# Editing a nanobody against ribosomal protein uL18

The target is the bacterial large ribosomal subunit protein uL18.

Target sequence: MMKKISKDPKKRRKKRVSGNIFGTKEKPRISPFLSNRFTYIQIIDDVQRKTLTSYSSLKLARSNKHSKGKKVDEAKIVGLELAKQARKLGVTKAIFDRGLYAYKGRVRALAEGLREGGLKI

Starting nanobody, numbered sequentially along the chain: EVQLVESGGGLVQAGGSLRLSCAASGFLFEYSNMGWYRQAPGKQRVVVASIDFVGETKYPDSVKGRFTISRDNAKNTVYLQMNSLKPEDTAVYYCAKTKGSFKEATHWGQGTQVTVSS

Predicted structure:
Amino acid sequence: MMKKISKDPKKRRKKRVSGNIFGTKEKPRISPFLSNRFTYIQIIDDVQRKTLTSYSSLKLARSNKHSKGKKVDEAKIVGLELAKQARKLGVTKAIFDRGLYAYKGRVRALAEGLREGGLKI
Amino acid sequence: EVQLVESGGGLVQAGGSLRLSCAASGFLFEYSNMGWYRQAPGKQRVVVASIDFVGETKYPDSVKGRFTISRDNAKNTVYLQMNSLKPEDTAVYYCAKTKGSFKEATHWGQGTQVTVSS
């Protein structure tokens, strides 16, 4: 039988909030996910437990607007597009949650695209 | 290679209107900040309109209410609608790719002459 880290919901929530990044509607959390083929990114309001908007290199490829390029180049464009969507929602600042990813490669490119797109992270 | 090609300049009487176009190629236009600048004889080149990649615009007081910058990402084109033109608006107008609203221009077009007669 697998043992859960915490059976007390307040302890689990408290540990997650105090030890983890927590986004709000005004300063949401940006969460990347890197698969082998694609780069995904979301803007999350943790208070409402809601994805405000998202984008991905898969959606970028389907848009047919950009030449096939390195995953790093695509990741920067994904960051730029998410920043564009965030600004249309009135979001000007966010917390970039790199999670367990190192700040390099596609993760760094995402953050650079978000900043160039005018999002304070 | 970044290319910016302006068109729509010409001679117009005071009080008239003119629409400038700038065809862009060689870069990710949809994610780029753009601007219109002008240079009157003997003067420095100055910004007259800016539009960032999300579509937000900015103007100096000298043209506010008379000039409108817009963009069409599907056509990779930025426009400048100039209304209520004055002889003081006579200049070479340049399209530019910029680092942001009223920020450094990194690439320029060749320019198009606008002449406003009294």

Every structure and outcome here comes from computational prediction of the interface, not from measurement.

## CDR2 and the target's Lys84 and Arg87

Q: Say we engineer V54A into the binder. Gain, loss, or no real change in predicted binding?

A: A loss. In the starting design, our template, Val54 of CDR2 rests against the target's Lys84 and Arg87. With the smaller alanine, the binder has no reliable modelled position, perhaps because this interface depends on that packing. The template stays.

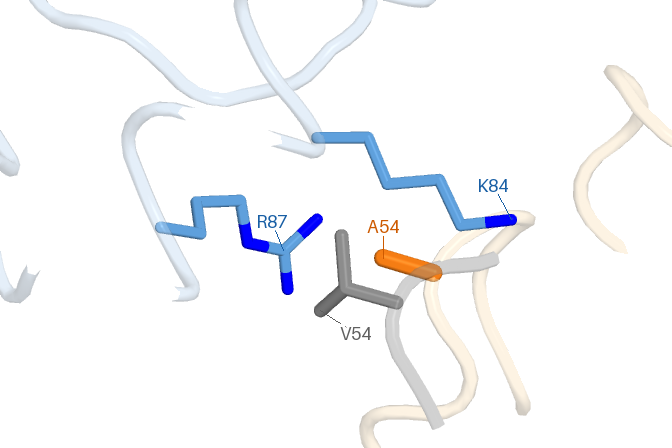
V54A beside target Lys84 and Arg87, with the old side chain in gray, the new one in orange and target residues in blue. Dashes in these pictures mark polar contacts in a single prediction; the discussion ignores those that don't recur across predictions.

Q: What is the verdict on L28N, D52L, F53Y and V54T together: a help, a hindrance, or neither?

A: Neither, by prediction, and the edits are not kept. The mutant makes three hydrophobic contact residues more polar and removes binder Asp52, which forms a salt bridge with target Arg87. Its placement is uncertain, so contacts cannot explain why it fares no worse.

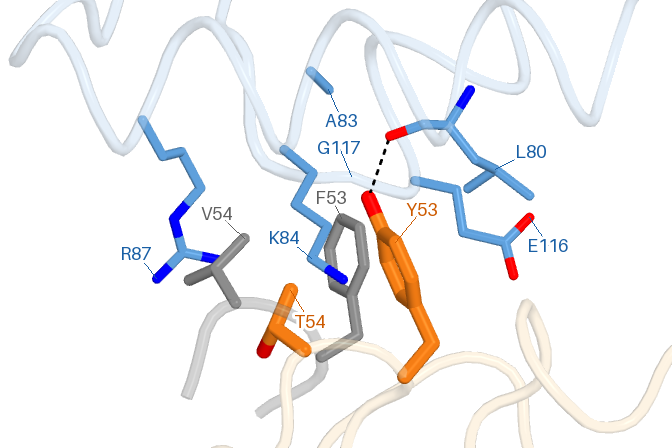
F53Y and V54T, with target residues including Leu80, Lys84 and Arg87.

Q: Would L28I, E30R, V54A and G100Y hurt how the binder sticks?

A: Yes, they are predicted to hurt, so the template stands. Binder Glu30 forms salt bridges with target Lys65 and Lys84, which an arginine might repel. But V54A is already unfavorable alone in this template, and no dependable complex emerges to clarify matters.

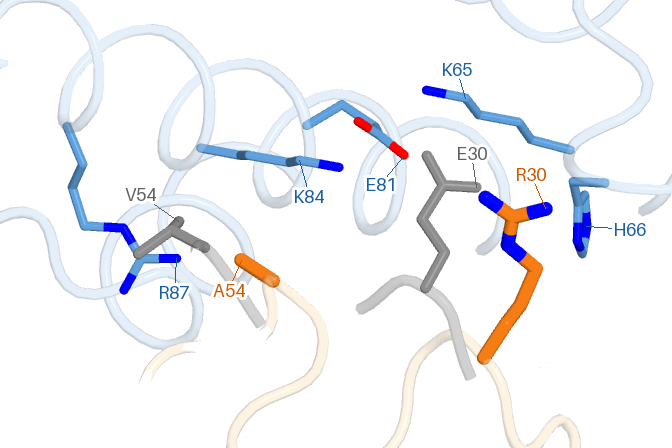
E30R and V54A near target Lys65, Glu81, Lys84 and Arg87.

## CDR3 and the target's Arg115 to Gly118

Q: Do E56D, T98L, G100Y and S101R make this a weaker binder?

A: No, a far stronger one in the prediction. Gly100 and Ser101 of CDR3 have no lasting contact with the target. In their place, Tyr100 lies against target Arg115 and Glu116, while Arg101 reaches target Arg87, Gly117 and Gly118. Glycines leave backbone exposed for a long side chain to cover, which may outweigh the repulsion from Arg87.

The binder also shifts. Its Asn33 gains a hydrogen bond to the backbone of target Glu116, its Lys99 meets the same residue, and its Val54 leaves target Arg87. Binder Asp56 only grazes Arg87, where Glu56 had a salt bridge, and position 98 still has no steady partner. The contacts point to CDR3, though this mutant isolates no edit. All four enter the template.

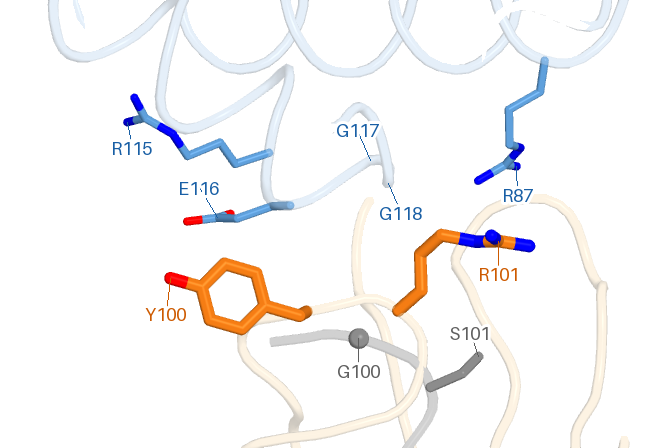
S101R and G100Y with target Arg87 and Arg115 to Gly118, the old binder laid onto the new pose.

## CDR1 and the surrounding contacts

Q: Suppose we introduce Y31F, N33R, K99Y and R101N. Gain, loss, or no real change?

A: A large predicted loss, so the template stays. Phenylalanine lacks the hydroxyl that binder Tyr31 can offer target Glu81, and the other edits replace residues touching target Glu116 and the glycines beside it. With no trustworthy pose, the blame cannot be divided.

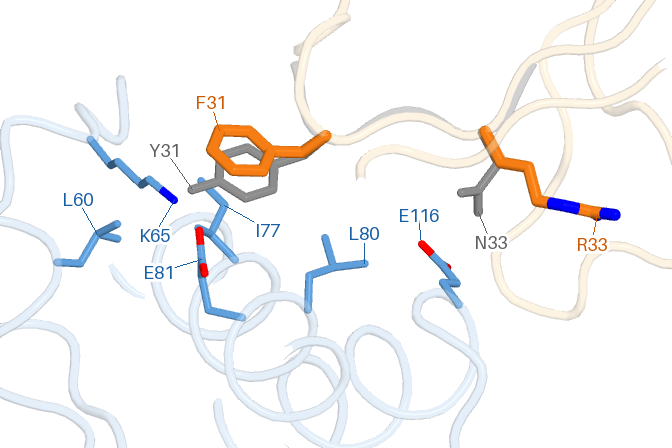
Y31F and N33R laid onto the template's pose, near target Ile77, Leu80, Glu81 and Glu116.

Q: Are L28W, D52T, V54I and R101S a help, a hindrance, or neither?

A: A major hindrance to modelled binding, and none is kept. In a shifted pose, binder Trp28 extends beyond target Ile77 to His66, Gly69 and Asp73, and binder Ile54 reaches target Arg87. However, the binder loses its Asp52 salt bridge, its Arg101 contacts and the hold of Asn33 and Lys99 on target Glu116. The added packing apparently cannot compensate.

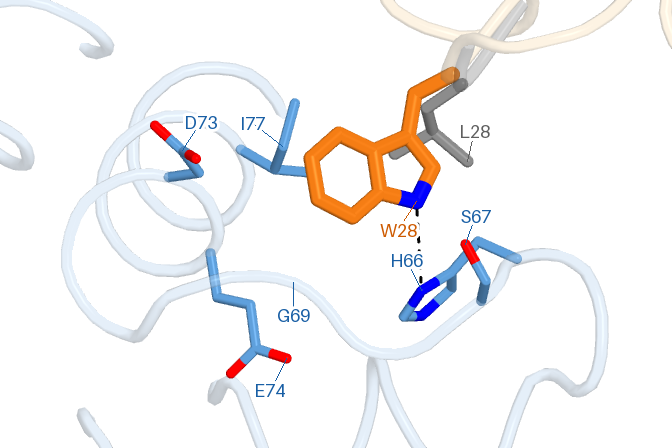
L28W with target His66, Gly69, Asp73 and Ile77, the old binder laid onto the new pose.

Q: Would Y31R, V54I, K99Q and Y100F hurt binding?

A: Yes, they are predicted to hurt badly, and we keep the template. Binder Tyr31 covers the target's hydrophobic Ile77 and Leu80, probably a poor home for arginine. The other edits also change contact residues, and the mutant cannot be placed reliably, so the cause remains open.

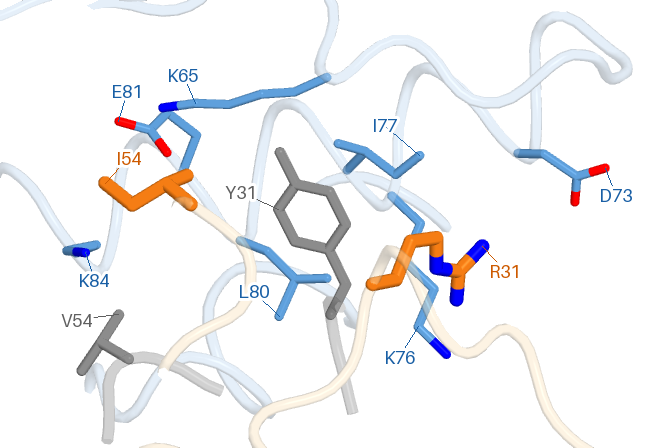
Y31R and V54I near target Ile77, Leu80, Glu81 and Lys84.

Q: Do Y31E, N33F, F53L and R101Y weaken the binder?

A: Yes, it is expected to be much weaker, and the edits are dropped. Glutamate at binder position 31 could repel target Glu81, while F53L removes a ring lying against target Leu80, Lys84 and Gly117. The binder's Asn33 and Arg101 go too. No convincing pose shows which change matters most.

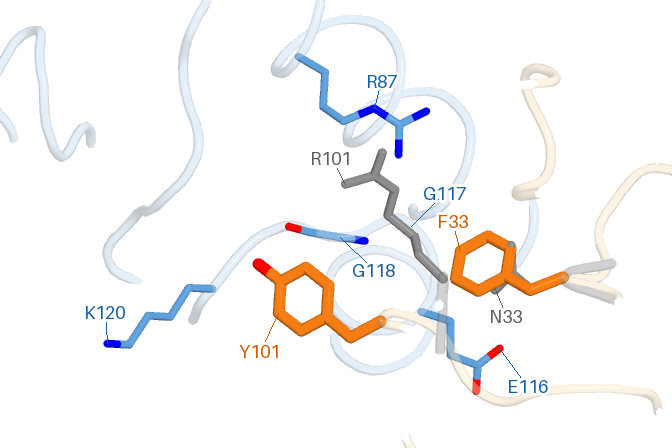
R101Y and N33F laid onto the template's pose, near target Arg87 and Glu116 to Gly118.

## CDR2 and CDR3 around the target's Arg87

Q: Say we build in T57I, L98T, R101S and E104D. Gain, loss, or no real change?

A: A large computed loss, leaving the template as it is. Of these binder positions, only 101 steadily touches the target, and as serine it no longer does. The binder's Asn33 and Lys99 also let go of target Glu116, and its Phe53 leaves target Leu80. Its gains, including a salt bridge from Glu30 to target Lys65, do not rescue it.

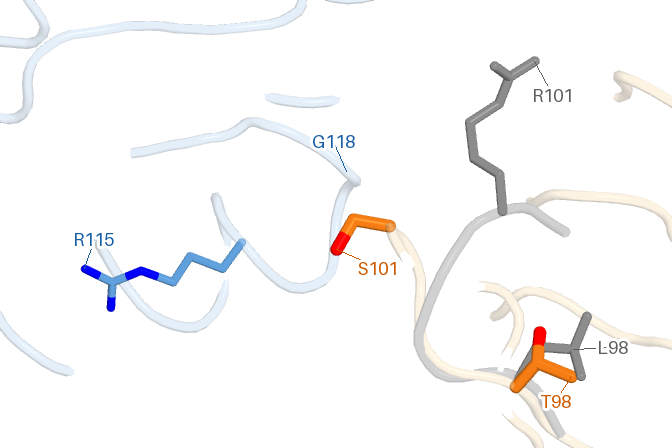
R101S and L98T with target Arg115 and Gly118, the old binder laid onto the new pose.

Q: What about R101S alone: help, hindrance, or neither?

A: A severe hindrance, by prediction. Serine is presumably too short to span target Arg87, Gly117 and Gly118, and the model no longer settles on a pose. This single edit shows that binder Arg101 matters despite the like charge beside it. It stays in the template.

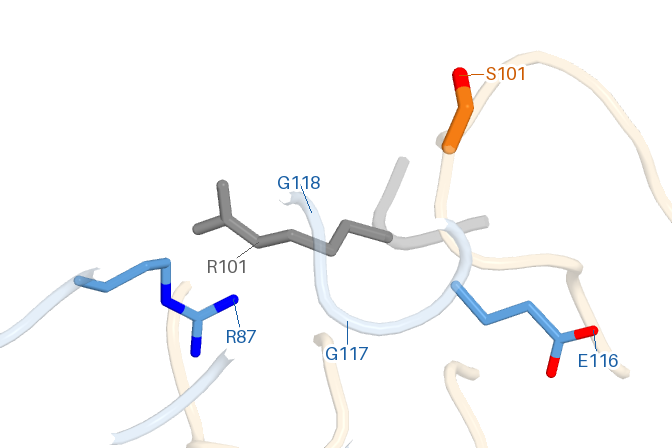
R101S laid onto the template's pose, with target Arg87 and Glu116 to Gly118.

Q: Would D56E hurt the binder's grip?

A: No, the prediction shows no real effect. Binder Asp56 only brushes target Arg87, and the restored glutamate finds no steady partner. E56D therefore probably contributes little to the earlier gain, though the template retains it.

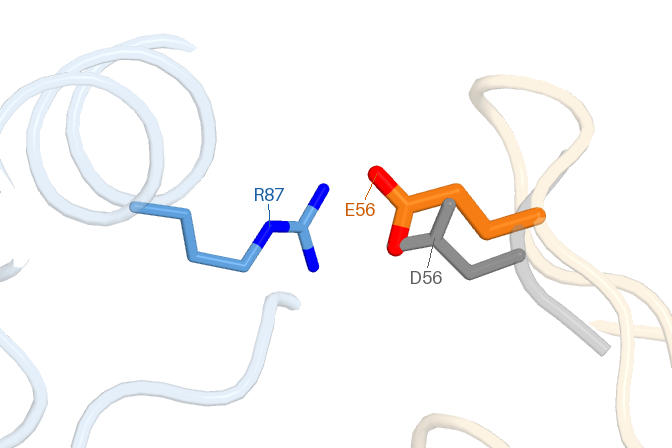
D56E beside target Arg87.

Q: Do D52Y, V54D, Y100N and R101Y make a weaker binder?

A: Yes, far weaker in the model, so none carries forward. The mutant gives up the charge that pairs binder Asp52 with target Arg87, along with the CDR3 side chains covering target Arg115 to Gly118. Where the replacements would sit is unclear.

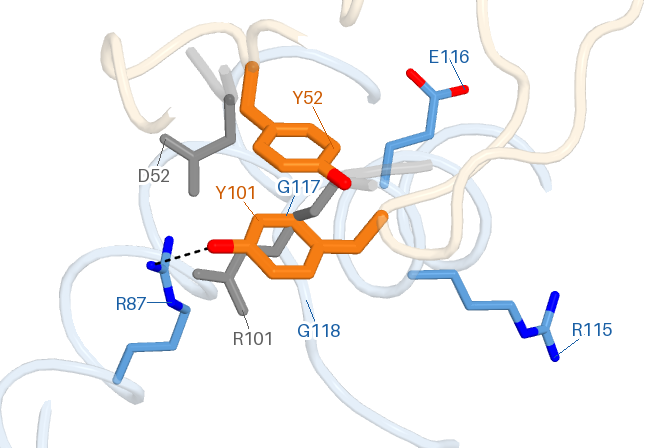
R101Y and D52Y with target Arg87 and Arg115 to Gly118.

## The target helix from Ile77 to Lys84

Q: Suppose we make L28I, Y31F, F53R and Y100L. Gain, loss, or no real change?

A: A large predicted loss, and the template holds. F53R would bring a positive charge toward target Lys84, Y31F removes a hydrogen-bonding group near target Glu81, and Y100L takes a ring away from target Arg115 and Glu116. Any could contribute, but the modelled complex is too uncertain to say.

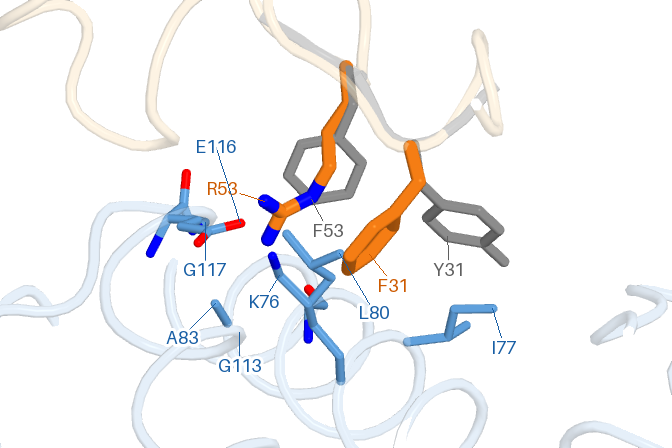
Y31F and F53R laid onto the template's pose, near target Ile77, Leu80 and Gly117.

Q: What is the verdict on V54A in the current template: help, hindrance, or neither?

A: A help to predicted binding, and Ala54 joins the template. Valine and alanine both touch target Lys84, so the contacts do not explain the gain. The same edit is unfavorable in the starting design, where Val54 also meets target Arg87. Perhaps the extra bulk becomes dispensable once CDR3 is engaged and the binder has shifted.

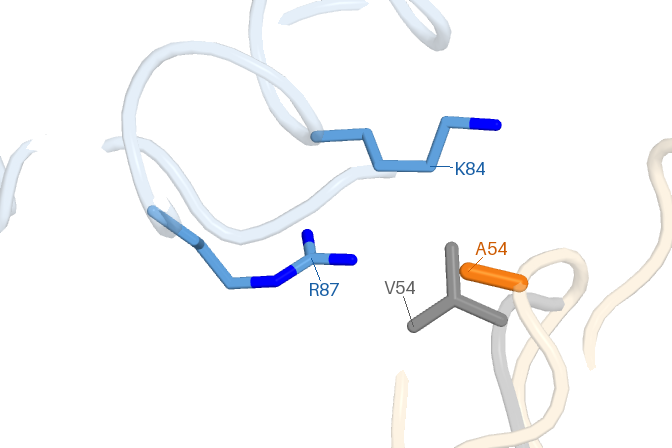
V54A beside target Lys84 and Arg87.

## Along the CDR3 and CDR1 loops

Q: Would K103E hurt how the binder sticks?

A: No, no real effect is expected. Neither lysine nor glutamate at this CDR3 position keeps contact with the target, which probably explains why reversing the charge matters so little. The template keeps Lys103.

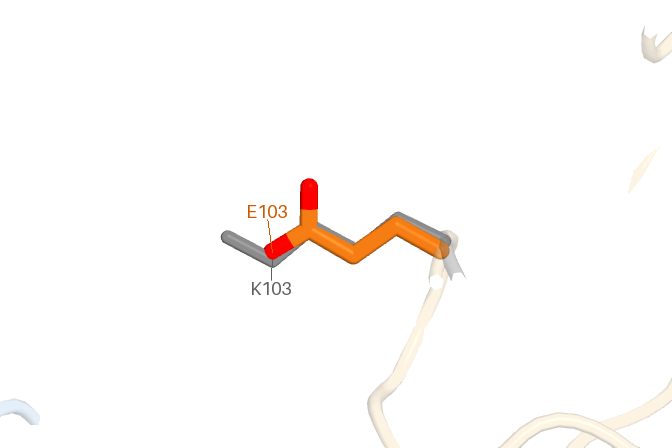
K103E, with no target residue close enough to be drawn.

Q: Do E30R, K99E, Y100W and R101K weaken binding?

A: Yes, greatly, according to the prediction, and they are set aside. Binder Glu30 now only skims target Lys65, but the other positions are well engaged. K99E may repel target Glu116, and tryptophan and lysine change the shape of CDR3's contact surface. Without a credible pose, no single edit can be blamed.

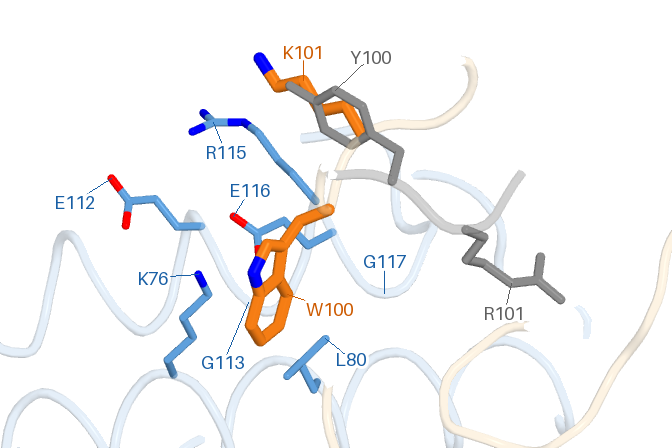
R101K and Y100W laid onto the template's pose, near target Arg115, Glu116 and Gly117.

Q: Say we engineer in A54V, L98T, R101S and E104D. Gain, loss, or no real change?

A: A large computed loss, so the template is unchanged. Binder positions 98 and 104 have no steady contacts to lose, but the other edits undo the favorable Ala54 and Arg101. The mutant has no well-defined placement, as with R101S alone.

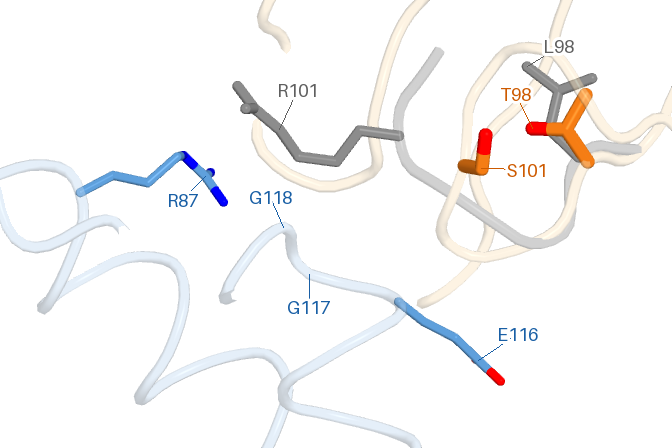
R101S and L98T laid onto the template's pose, with target Arg87 and Glu116 to Gly118.

Q: Is L28I a help, a hindrance, or neither?

A: Neither, really, in the model. Binder Leu28 leans on target Ile77, whereas isoleucine makes only glancing contact with target Ser67 and Ile77. This spot seems to tolerate either hydrophobic shape. Leu28 stays.

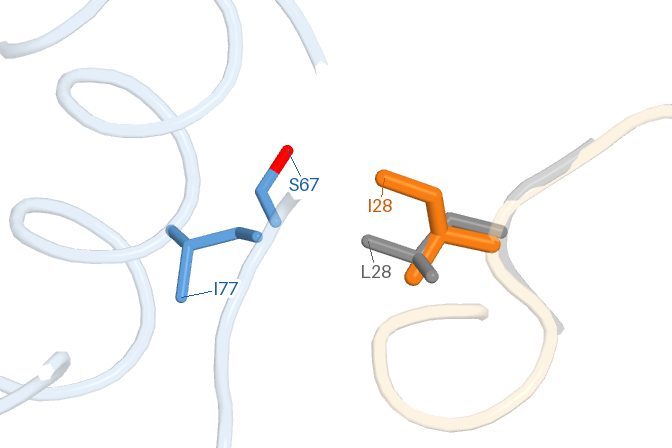
L28I beside target Ser67 and Ile77.

Q: Would Y100A hurt binding?

A: Yes, it is predicted to hurt a great deal. Binder Tyr100 lies against target Arg115 and Glu116, while alanine scarcely reaches Glu116. The binder's Asn33 hydrogen bond also disappears, although its Leu28 picks up target His66. The ring probably both supplies contact surface and steadies nearby interactions. The template keeps Tyr100.

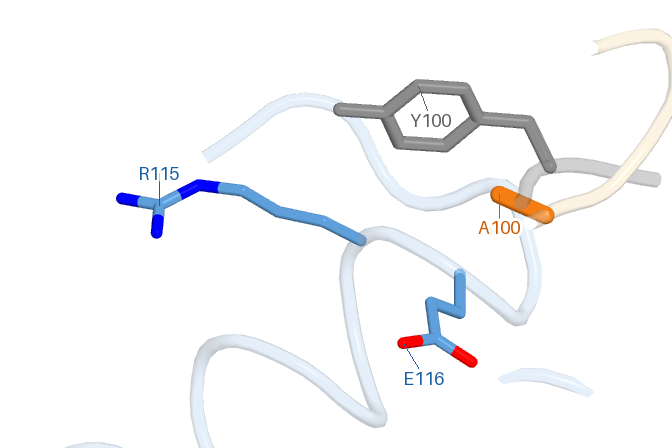
Y100A beside target Arg115 and Glu116.

## The whole interface

The best design carries V54A, E56D, T98L, G100Y and S101R. It is predicted to bind far better than the start, with a confidently modelled interface.

Final sequence: EVQLVESGGGLVQAGGSLRLSCAASGFLFEYSNMGWYRQAPGKQRVVVASIDFAGDTKYPDSVKGRFTISRDNAKNTVYLQMNSLKPEDTAVYYCAKLKYRFKEATHWGQGTQVTVSS

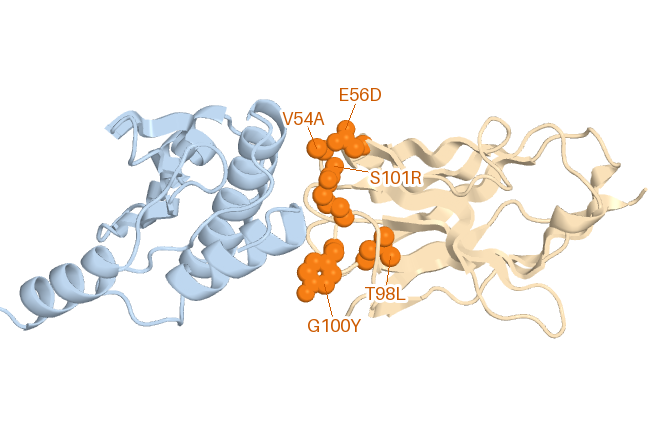
The final complex, with the target in pale blue, the binder in pale orange and side chains that differ from the start as orange spheres.

The predictions favor a binder that covers both the target helix from Ile77 to Arg87 and the target stretch from Arg115 to Gly118. The clearest evidence is for large side chains in CDR3: aromatic Tyr100 against target Arg115 and Glu116, and long Arg101 across target Arg87 and the glycines. Binder Asn33 and Lys99 add to the hold on target Glu116, though neither is tested alone.

Along the helix, the favored binder has leucine or isoleucine at 28, Tyr31 for hydrophobic contact and a hydrogen bond, and aromatic Phe53. Its acidic Asp52 pairs with target Arg87. Support for positions 31, 52 and 53 comes only from contacts and combined edits. Binder Asp56 also forms a salt bridge with that arginine in the final model, although glutamate does about as well when tested. At binder position 54, alanine beats valine only in the template with CDR3 engaged.

Above all, the predictions argue against shrinking binder positions 100 or 101, and against replacing several established contact residues at once.